User: The target is the WVELL protein from Bacillales. Its largely helical site mixes aromatic and aliphatic side chains with charged and polar ones, so a binder faces the problem of covering greasy surface while accommodating groups that are comfortable in water. I am starting from a 94-residue minibinder.

Target sequence: MNDYFERLTTQLLEQNNKISYAEARTWIELLWEDFEATYAKAGRKYQGQEMTEKILSQWINNYGSRLHEVLIEKPKYRELFEQKKFYH

Starting binder: GLKEAKKVHKKLIEMFDEAPPDDDNIFGLAGVLEAIAFSLQDAQSPDDPNYAEFDEEDKKTLKEIKKKLPKVSVDPKVFKEAMDLVEKILSKHN

In silico complex, binder last:
Amino acid sequence: MNDYFERLTTQLLEQNNKISYAEARTWIELLWEDFEATYAKAGRKYQGQEMTEKILSQWINNYGSRLHEVLIEKPKYRELFEQKKFYH
Amino acid sequence: GLKEAKKVHKKLIEMFDEAPPDDDNIFGLAGVLEAIAFSLQDAQSPDDPNYAEFDEEDKKTLKEIKKKLPKVSVDPKVFKEAMDLVEKILSKHN
């Protein structure tokens, strides 16, 4: 679990120099958790962390330095980020 | 595999009909759509237990889906286009 988060956080920071490691890690963890919750609603049992990593990696490549800006404008992700950031 | 892609696709359609993509749900829905696309890609492998015979049209369609994936999380029109292309493949492989 930690290895997936580390790889994705490193990938994000390679493409985004506007956020700290702590902020990048917070975004990665909340996106991971949100995707797995959404995927469970689709009736799909856990397929594997490798699938989740592929999806988040693609989002990182798509948005790069703008990922945090796109997400923070959405009330759901802004609230989740502030809650999770507080515990870090 | 193909069987998995069909199950998730059916549920995605139901979720889409209940709550079309908006600012709050588009990332989650896009992730589910991407999971379907990856499952279809895996179904092309002879090593997959649910291997499906994709003809050249299916392979081109899957390539087009993959080209649209970077935008499905930000553009509902592109999301719908990718969903339609997924349906095109799945309807051939009932």

How would you characterise the impact of G28→L, in the binder's second helix, on the bound state?

Model: Every structure and binding change here is computed rather than measured. The starting design has no reliable placement on the target, so G28 has no assignable partners. The mutation is predicted to destabilise the bound state. The leucine variant is not reliably placed either, leaving the cause unclear, and the starting design remains the current lead.

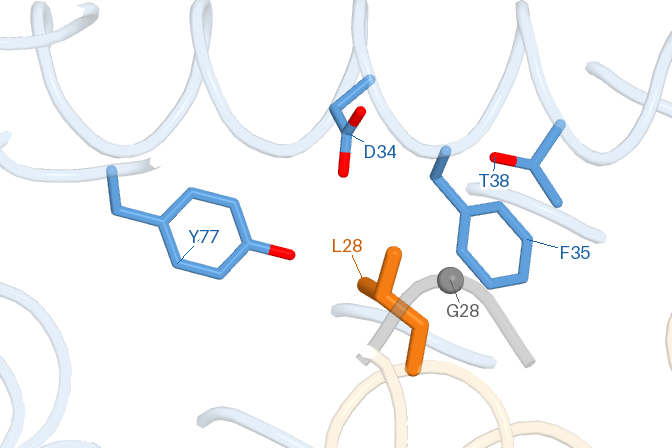
G28→L is shown with the old side chain in gray, the new one in orange, and target D34, F35, T38 and Y77 in blue. Only one of the repeated predictions is pictured each time, with dashes for its possible hydrogen bonds; the discussion ignores those that don't recur across predictions.

User: Does K11→L, in the binder's first helix, sacrifice binding strength?

Model: K11 has no dependable contacts in the starting design, and yes, predicted strength drops. Exchanging its positive charge for a hydrophobic branch leaves the binding arrangement unresolved, so lysine stays.

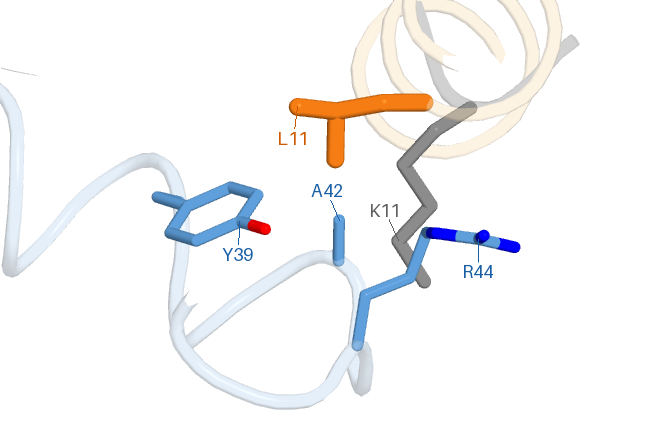
K11→L appears near target Y39, A42 and R44, with the old binder laid onto the new pose.

User: Describe how the I26→R variant binds compared with the current lead.

Model: I26 lies in the binder's second helix, with its partners unknown. The variant is expected to bind more weakly. A long, charged side chain replaces a compact greasy one, but there is no trustworthy complex to explain the loss.

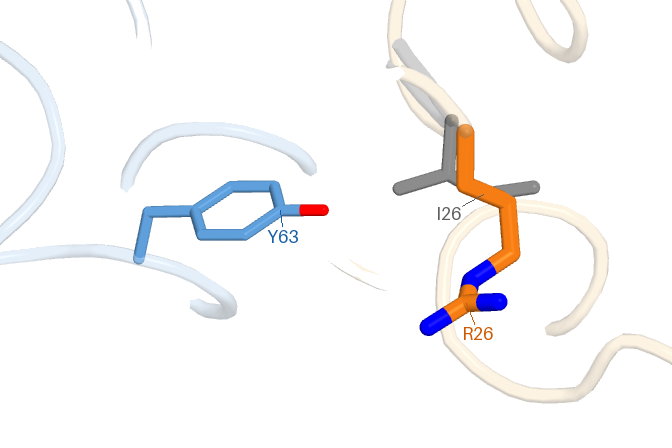
I26→R is shown beside target Y63, with the old binder superimposed on the new pose.

User: If G31→W were adopted, would it be worth keeping for binding purposes?

Model: This second-helix glycine also has no established contacts. No, predicted binding declines. Tryptophan offers a large surface for burial, yet the binder still finds no definite position.

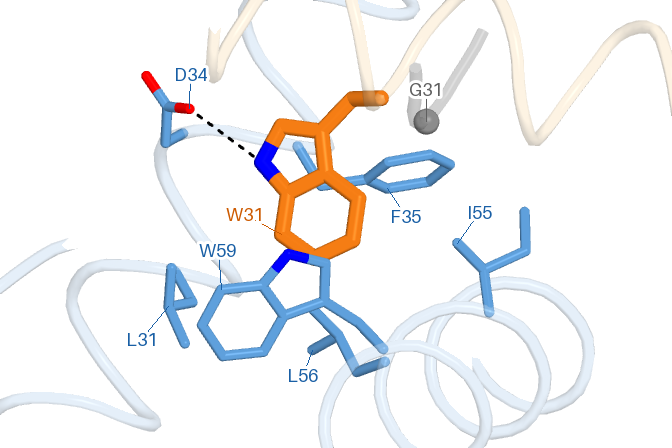
G31→W is shown among target L31, D34, F35, I55, L56 and W59.

User: Assess whether the V32→S variant is likely to gain or lose affinity.

Model: What V32, on the same binder helix, touches is uncertain at this stage. The variant is likely to lose affinity in the prediction. Serine removes nonpolar surface, which might matter, though the placement remains too doubtful to say.

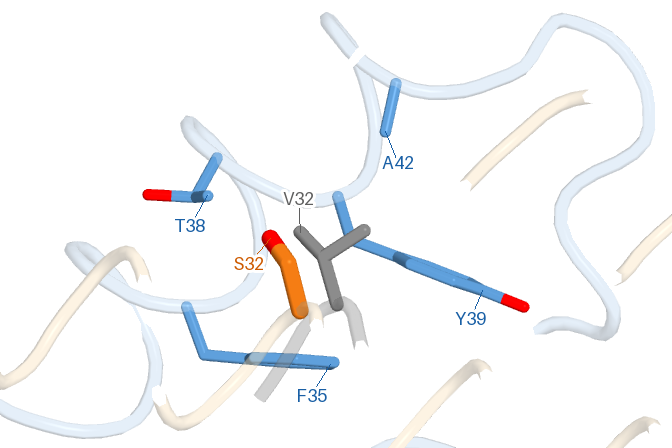
V32→S appears with target F35, T38, Y39 and A42.

User: Is E34→M predicted to strengthen or weaken binding?

Model: E34 is an acidic residue in the binder's second helix, again without reliable partners. The mutation is predicted to strengthen binding, and this variant becomes the current lead. The binder now takes a definite position, with M34 resting against target I55, Q58 and W59. Methionine probably suits this patch because it is flexible and nonpolar, able to fit against isoleucine and tryptophan without the cost of stripping water from a charge.

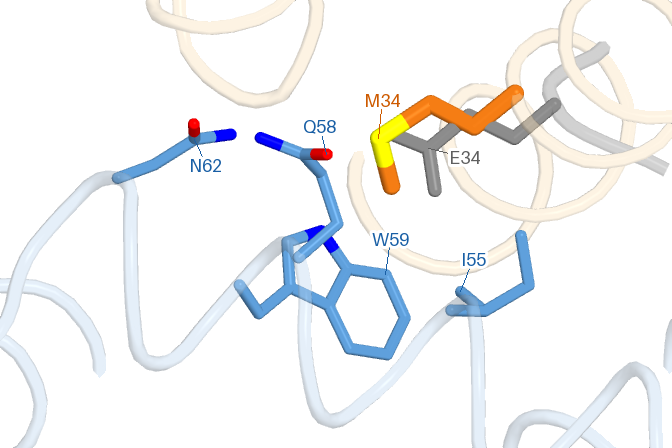
E34→M is shown with target I55, Q58, W59 and N62.

User: With M34 carried forward, what is the impact of A5→L on the bound state?

Model: A5, in the binder's first helix, makes no persistent contact with the target. The modelled bound state is greatly stabilised, so L5 joins M34 in the current lead. Leucine makes no persistent target contact either, but elsewhere binder M15 now meets target A42, and binder V32 meets target T38. The larger side chain may improve the binder's internal packing and so position both helices better.

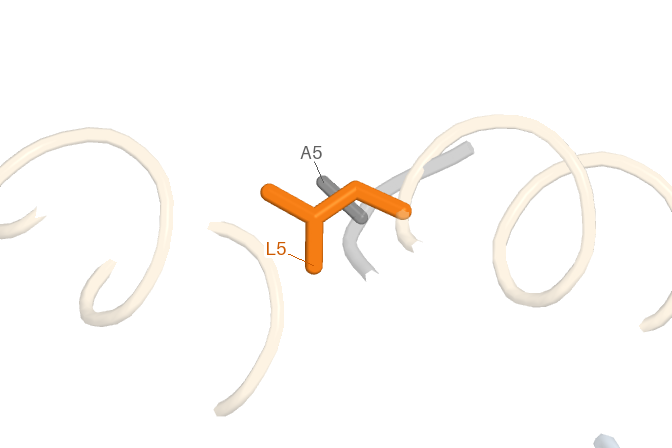
A5→L is shown with the old binder laid onto the new pose and no target residue close enough to draw.

User: Does F38→W sacrifice binding strength?

Model: F38, in the binder's second helix, lies against target M51, K54, I55 and Q58. Yes, predicted strength is sacrificed. Tryptophan reaches the same residues, while binder A35 loses contact with target I55. The bigger ring may prop the neighbouring helix surface away from the target, and phenylalanine is retained.

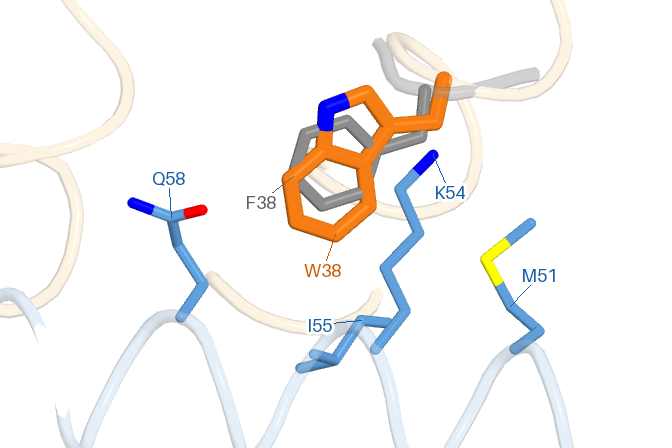
F38→W appears against target M51, K54, I55 and Q58.

User: How does the F27→Y variant bind compared with the current lead?

Model: F27, early in the binder's second helix, nestles among target W59, Y63, L71, K74 and Y77. The variant is predicted to bind far more weakly. Of those partners, tyrosine keeps only W59 and Y77, and binder A35 separates from target I55. The added hydroxyl probably fits poorly in this largely aromatic pocket, through either its polarity or its extra length.

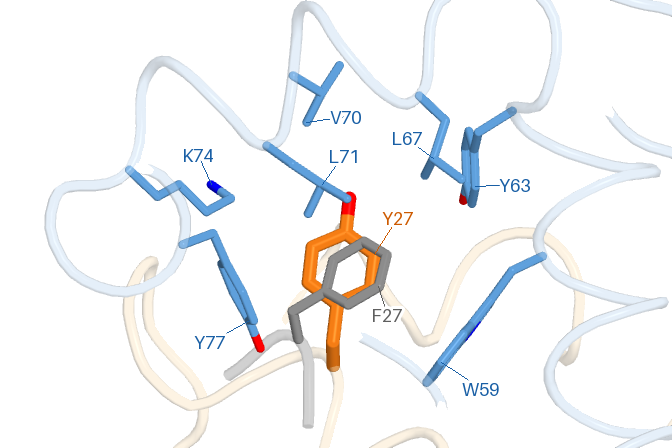
F27→Y is shown among target W59, Y63, L71, K74 and Y77.

User: Would F27→E be worth keeping for binding purposes?

Model: It replaces the same ring in the pocket around target W59 and Y77. No, computed binding declines sharply. Glutamate hydrogen-bonds to target W59, forms a salt bridge with K74 and touches L71 and Y77. Backbone hydrogen bonds also appear from binder D24 to target K76 and from binder S73 to target Y63. However, binder M34 leaves target Q58 and W59, and binder S73 loses its hydrogen bond to W59. The new polar contacts apparently cannot repay the loss of the ring and the cost of burying a charge.

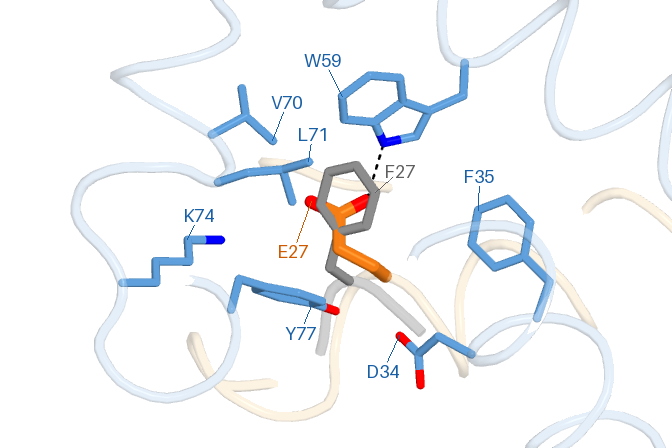
F27→E appears with target residues including W59, L71, K74 and Y77.

User: Is the A35→L variant likely to gain or lose affinity?

Model: A35, in the binder's second helix, faces target F35, Y39, M51 and I55. Likely neither, as predicted affinity holds about level. Leucine keeps those partners and adds target Q47, while binder L69 gains a backbone hydrogen bond to target N62. There seems to be room for a larger nonpolar group but no clear reward, so the current lead keeps alanine.

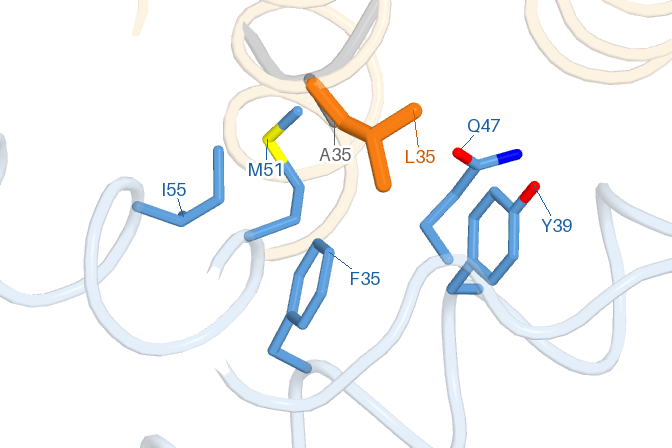
A35→L is shown with target F35, Y39, Q47, M51 and I55.

User: Is D24→E predicted to strengthen or weaken binding?

Model: D24, near the start of the binder's second helix, touches target K74 and P75. The mutation is predicted to weaken binding. Glutamate contacts target K76 instead. Since the charge is unchanged, the shorter reach of aspartate may fit better here, or may better support the beginning of the helix.

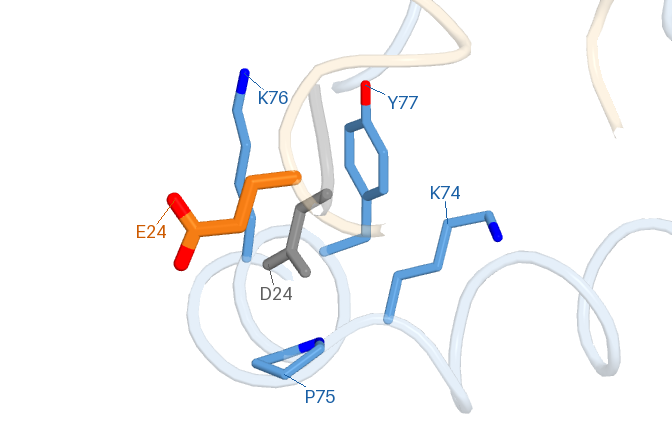
D24→E appears beside target K74, P75, K76 and Y77.

User: How would you characterise the impact of H93→Y on the bound state?

Model: H93 sits in a loop at the binder's C-terminal end, with no lasting target contact. The modelled bound state is essentially unaltered. Tyrosine does not engage the target either, which probably explains the indifference, and it is not carried forward.

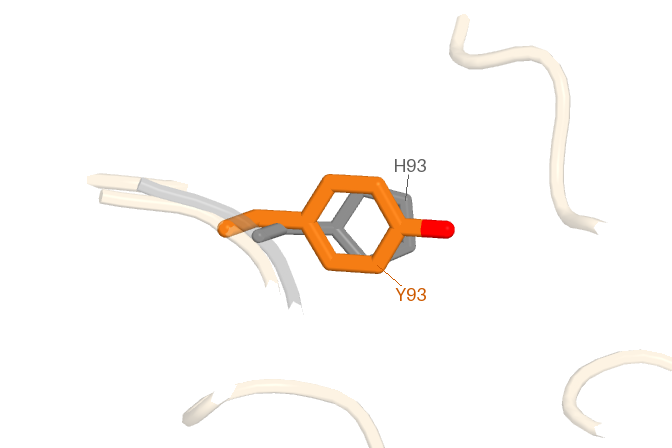
H93→Y is shown with no target residue near enough to draw.

User: Does F27→D sacrifice binding strength?

Model: The binder's phenylalanine contacts target W59, Y63, L71, K74 and Y77. Yes, a great deal of predicted strength is lost. Aspartate touches W59 and Y77 and forms a salt bridge with K74, but gives up Y63 and L71. Binder S73 also loses its hydrogen bond to target W59. New contacts from binder D24, V32 and L69 to target K76, A42 and N62, respectively, do not compensate. Together with tyrosine and glutamate, this suggests that the pocket prefers a wholly nonpolar ring.

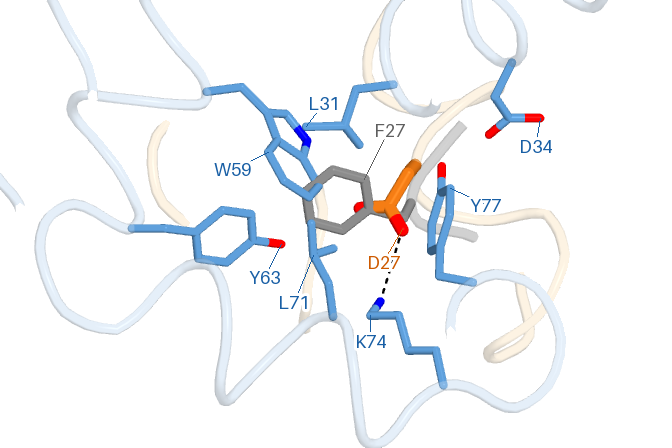
F27→D is shown with target residues including W59, Y63, L71, K74 and Y77.

User: Describe how the K11→E variant binds relative to the current lead.

Model: In the current lead, K11 on the first helix leans against target A42. The variant is expected to bind more weakly. Glutamate still touches A42, so the contacts do not explain the result. Both this mutation and the earlier leucine remove a positive charge, which might matter within the binder itself.

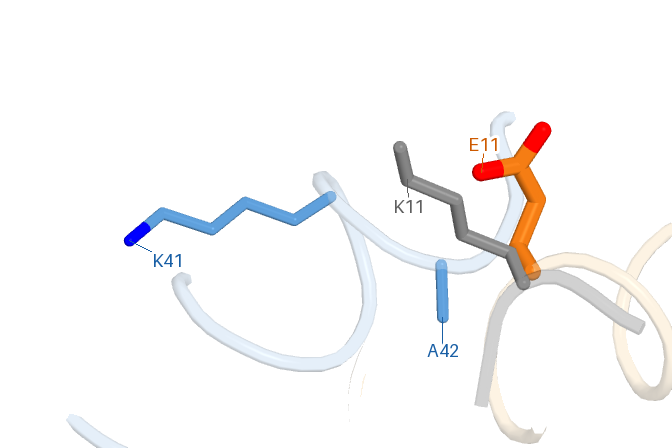
K11→E appears next to target K41 and A42.

User: If A35→K were adopted, would it be worth keeping?

Model: The binder's alanine is enclosed by target F35, Y39, M51 and I55. No, predicted binding falls steeply. Lysine retains those neighbours and adds a hydrogen bond to Y39. Because leucine is tolerated here, bulk alone is an unlikely cause. More plausibly, a charge is too costly in such hydrophobic surroundings.

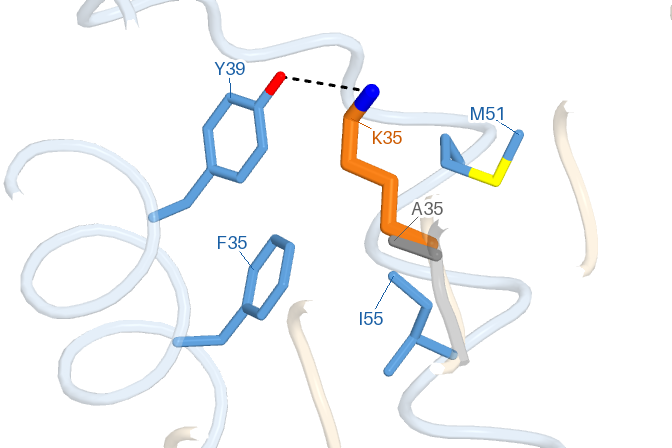
A35→K is shown among target F35, Y39, M51 and I55.

User: Assess whether P70→I is likely to gain or lose affinity.

Model: P70, in a binder loop, only grazes target N62 and Y63. A loss of affinity is predicted. Isoleucine brushes the same residues just as lightly, but contacts shift elsewhere. Binder V8, K11 and D24 pick up target A42, K41 and K76, respectively, while binder M34 loses target Q58 and binder A35 loses target I55. Proline's rigidity may hold the loop in a shape that helps seat the second helix.

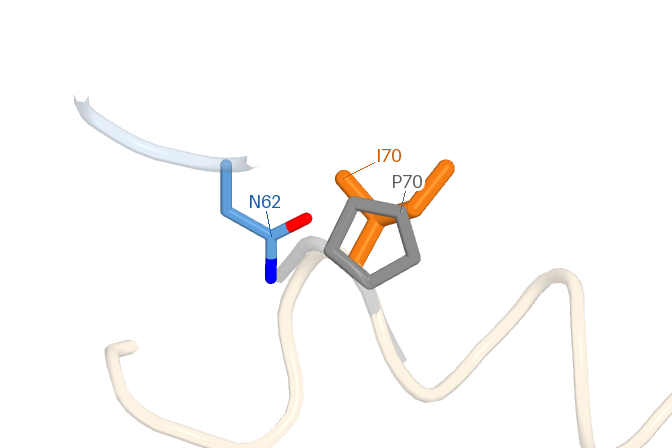
P70→I appears beside target N62.

User: Is M34→E, which restores the original glutamate while keeping L5, predicted to strengthen or weaken binding?

Model: M34, on the binder's second helix, covers target I55, Q58 and W59. The reversal is predicted to weaken binding. Glutamate replaces that packing with hydrogen bonds to Q58 and W59. Binder A35 loses target I55, and binder S73 switches its hydrogen bond from target W59 to Y63. This supports the inference that nonpolar coverage serves the patch better than hydrogen bonding.

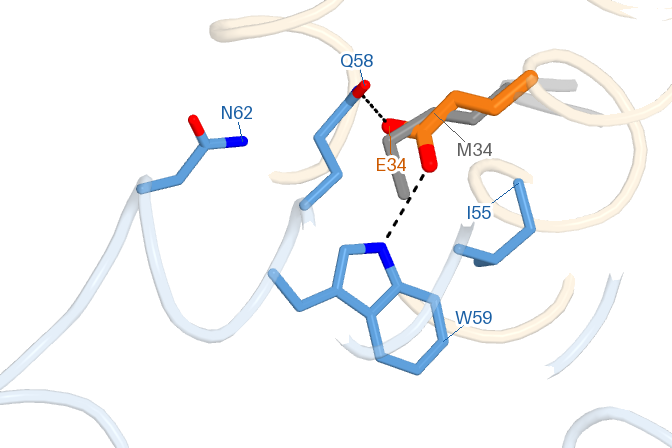
M34→E is shown with target I55, Q58, W59 and N62.

User: Which design comes out best overall?

Model: The design carrying E34→M and A5→L does. It is predicted to bind far better than the start, with a confidently modelled interface.

Final binder: GLKELKKVHKKLIEMFDEAPPDDDNIFGLAGVLMAIAFSLQDAQSPDDPNYAEFDEEDKKTLKEIKKKLPKVSVDPKVFKEAMDLVEKILSKHN

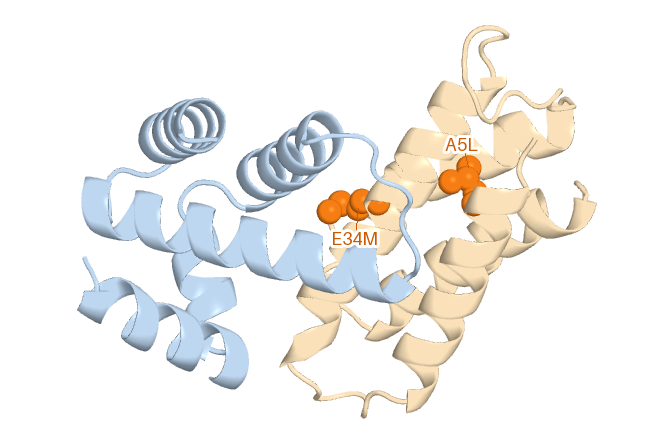
The whole final complex shows the target in pale blue and the binder in pale orange, with side chains that differ from the start as orange spheres.

User: What does this target want from a binder?

Model: The predictions favor a nonpolar face on the binder's second helix. They call for phenylalanine at 27 in the pocket of target W59, Y63, L71, K74 and Y77, and methionine at 34 over target I55, Q58 and W59. Position 35 accepts alanine or leucine against target F35, Y39, M51 and I55, while 38 prefers phenylalanine to the bulkier tryptophan.

Around that core, binder K11, M15 and V32 cover the target stretch from T38 to A42, and binder D24 meets target K74 and P75. The backbone of binder G28 hydrogen-bonds to target Y77, and binder S73 and V74 lie against target Y63, with S73 also bonding to W59. Leucine at binder position 5 and proline at 70 are favored too, probably for shaping the binder.

The predictions argue against charges at binder positions 27, 34 and 35, a hydroxyl on the ring at 27, a longer acid at 24, and leucine or glutamate at 11. In these variants, new hydrogen bonds and salt bridges at the hydrophobic core do not make up for the nonpolar side chains they replace.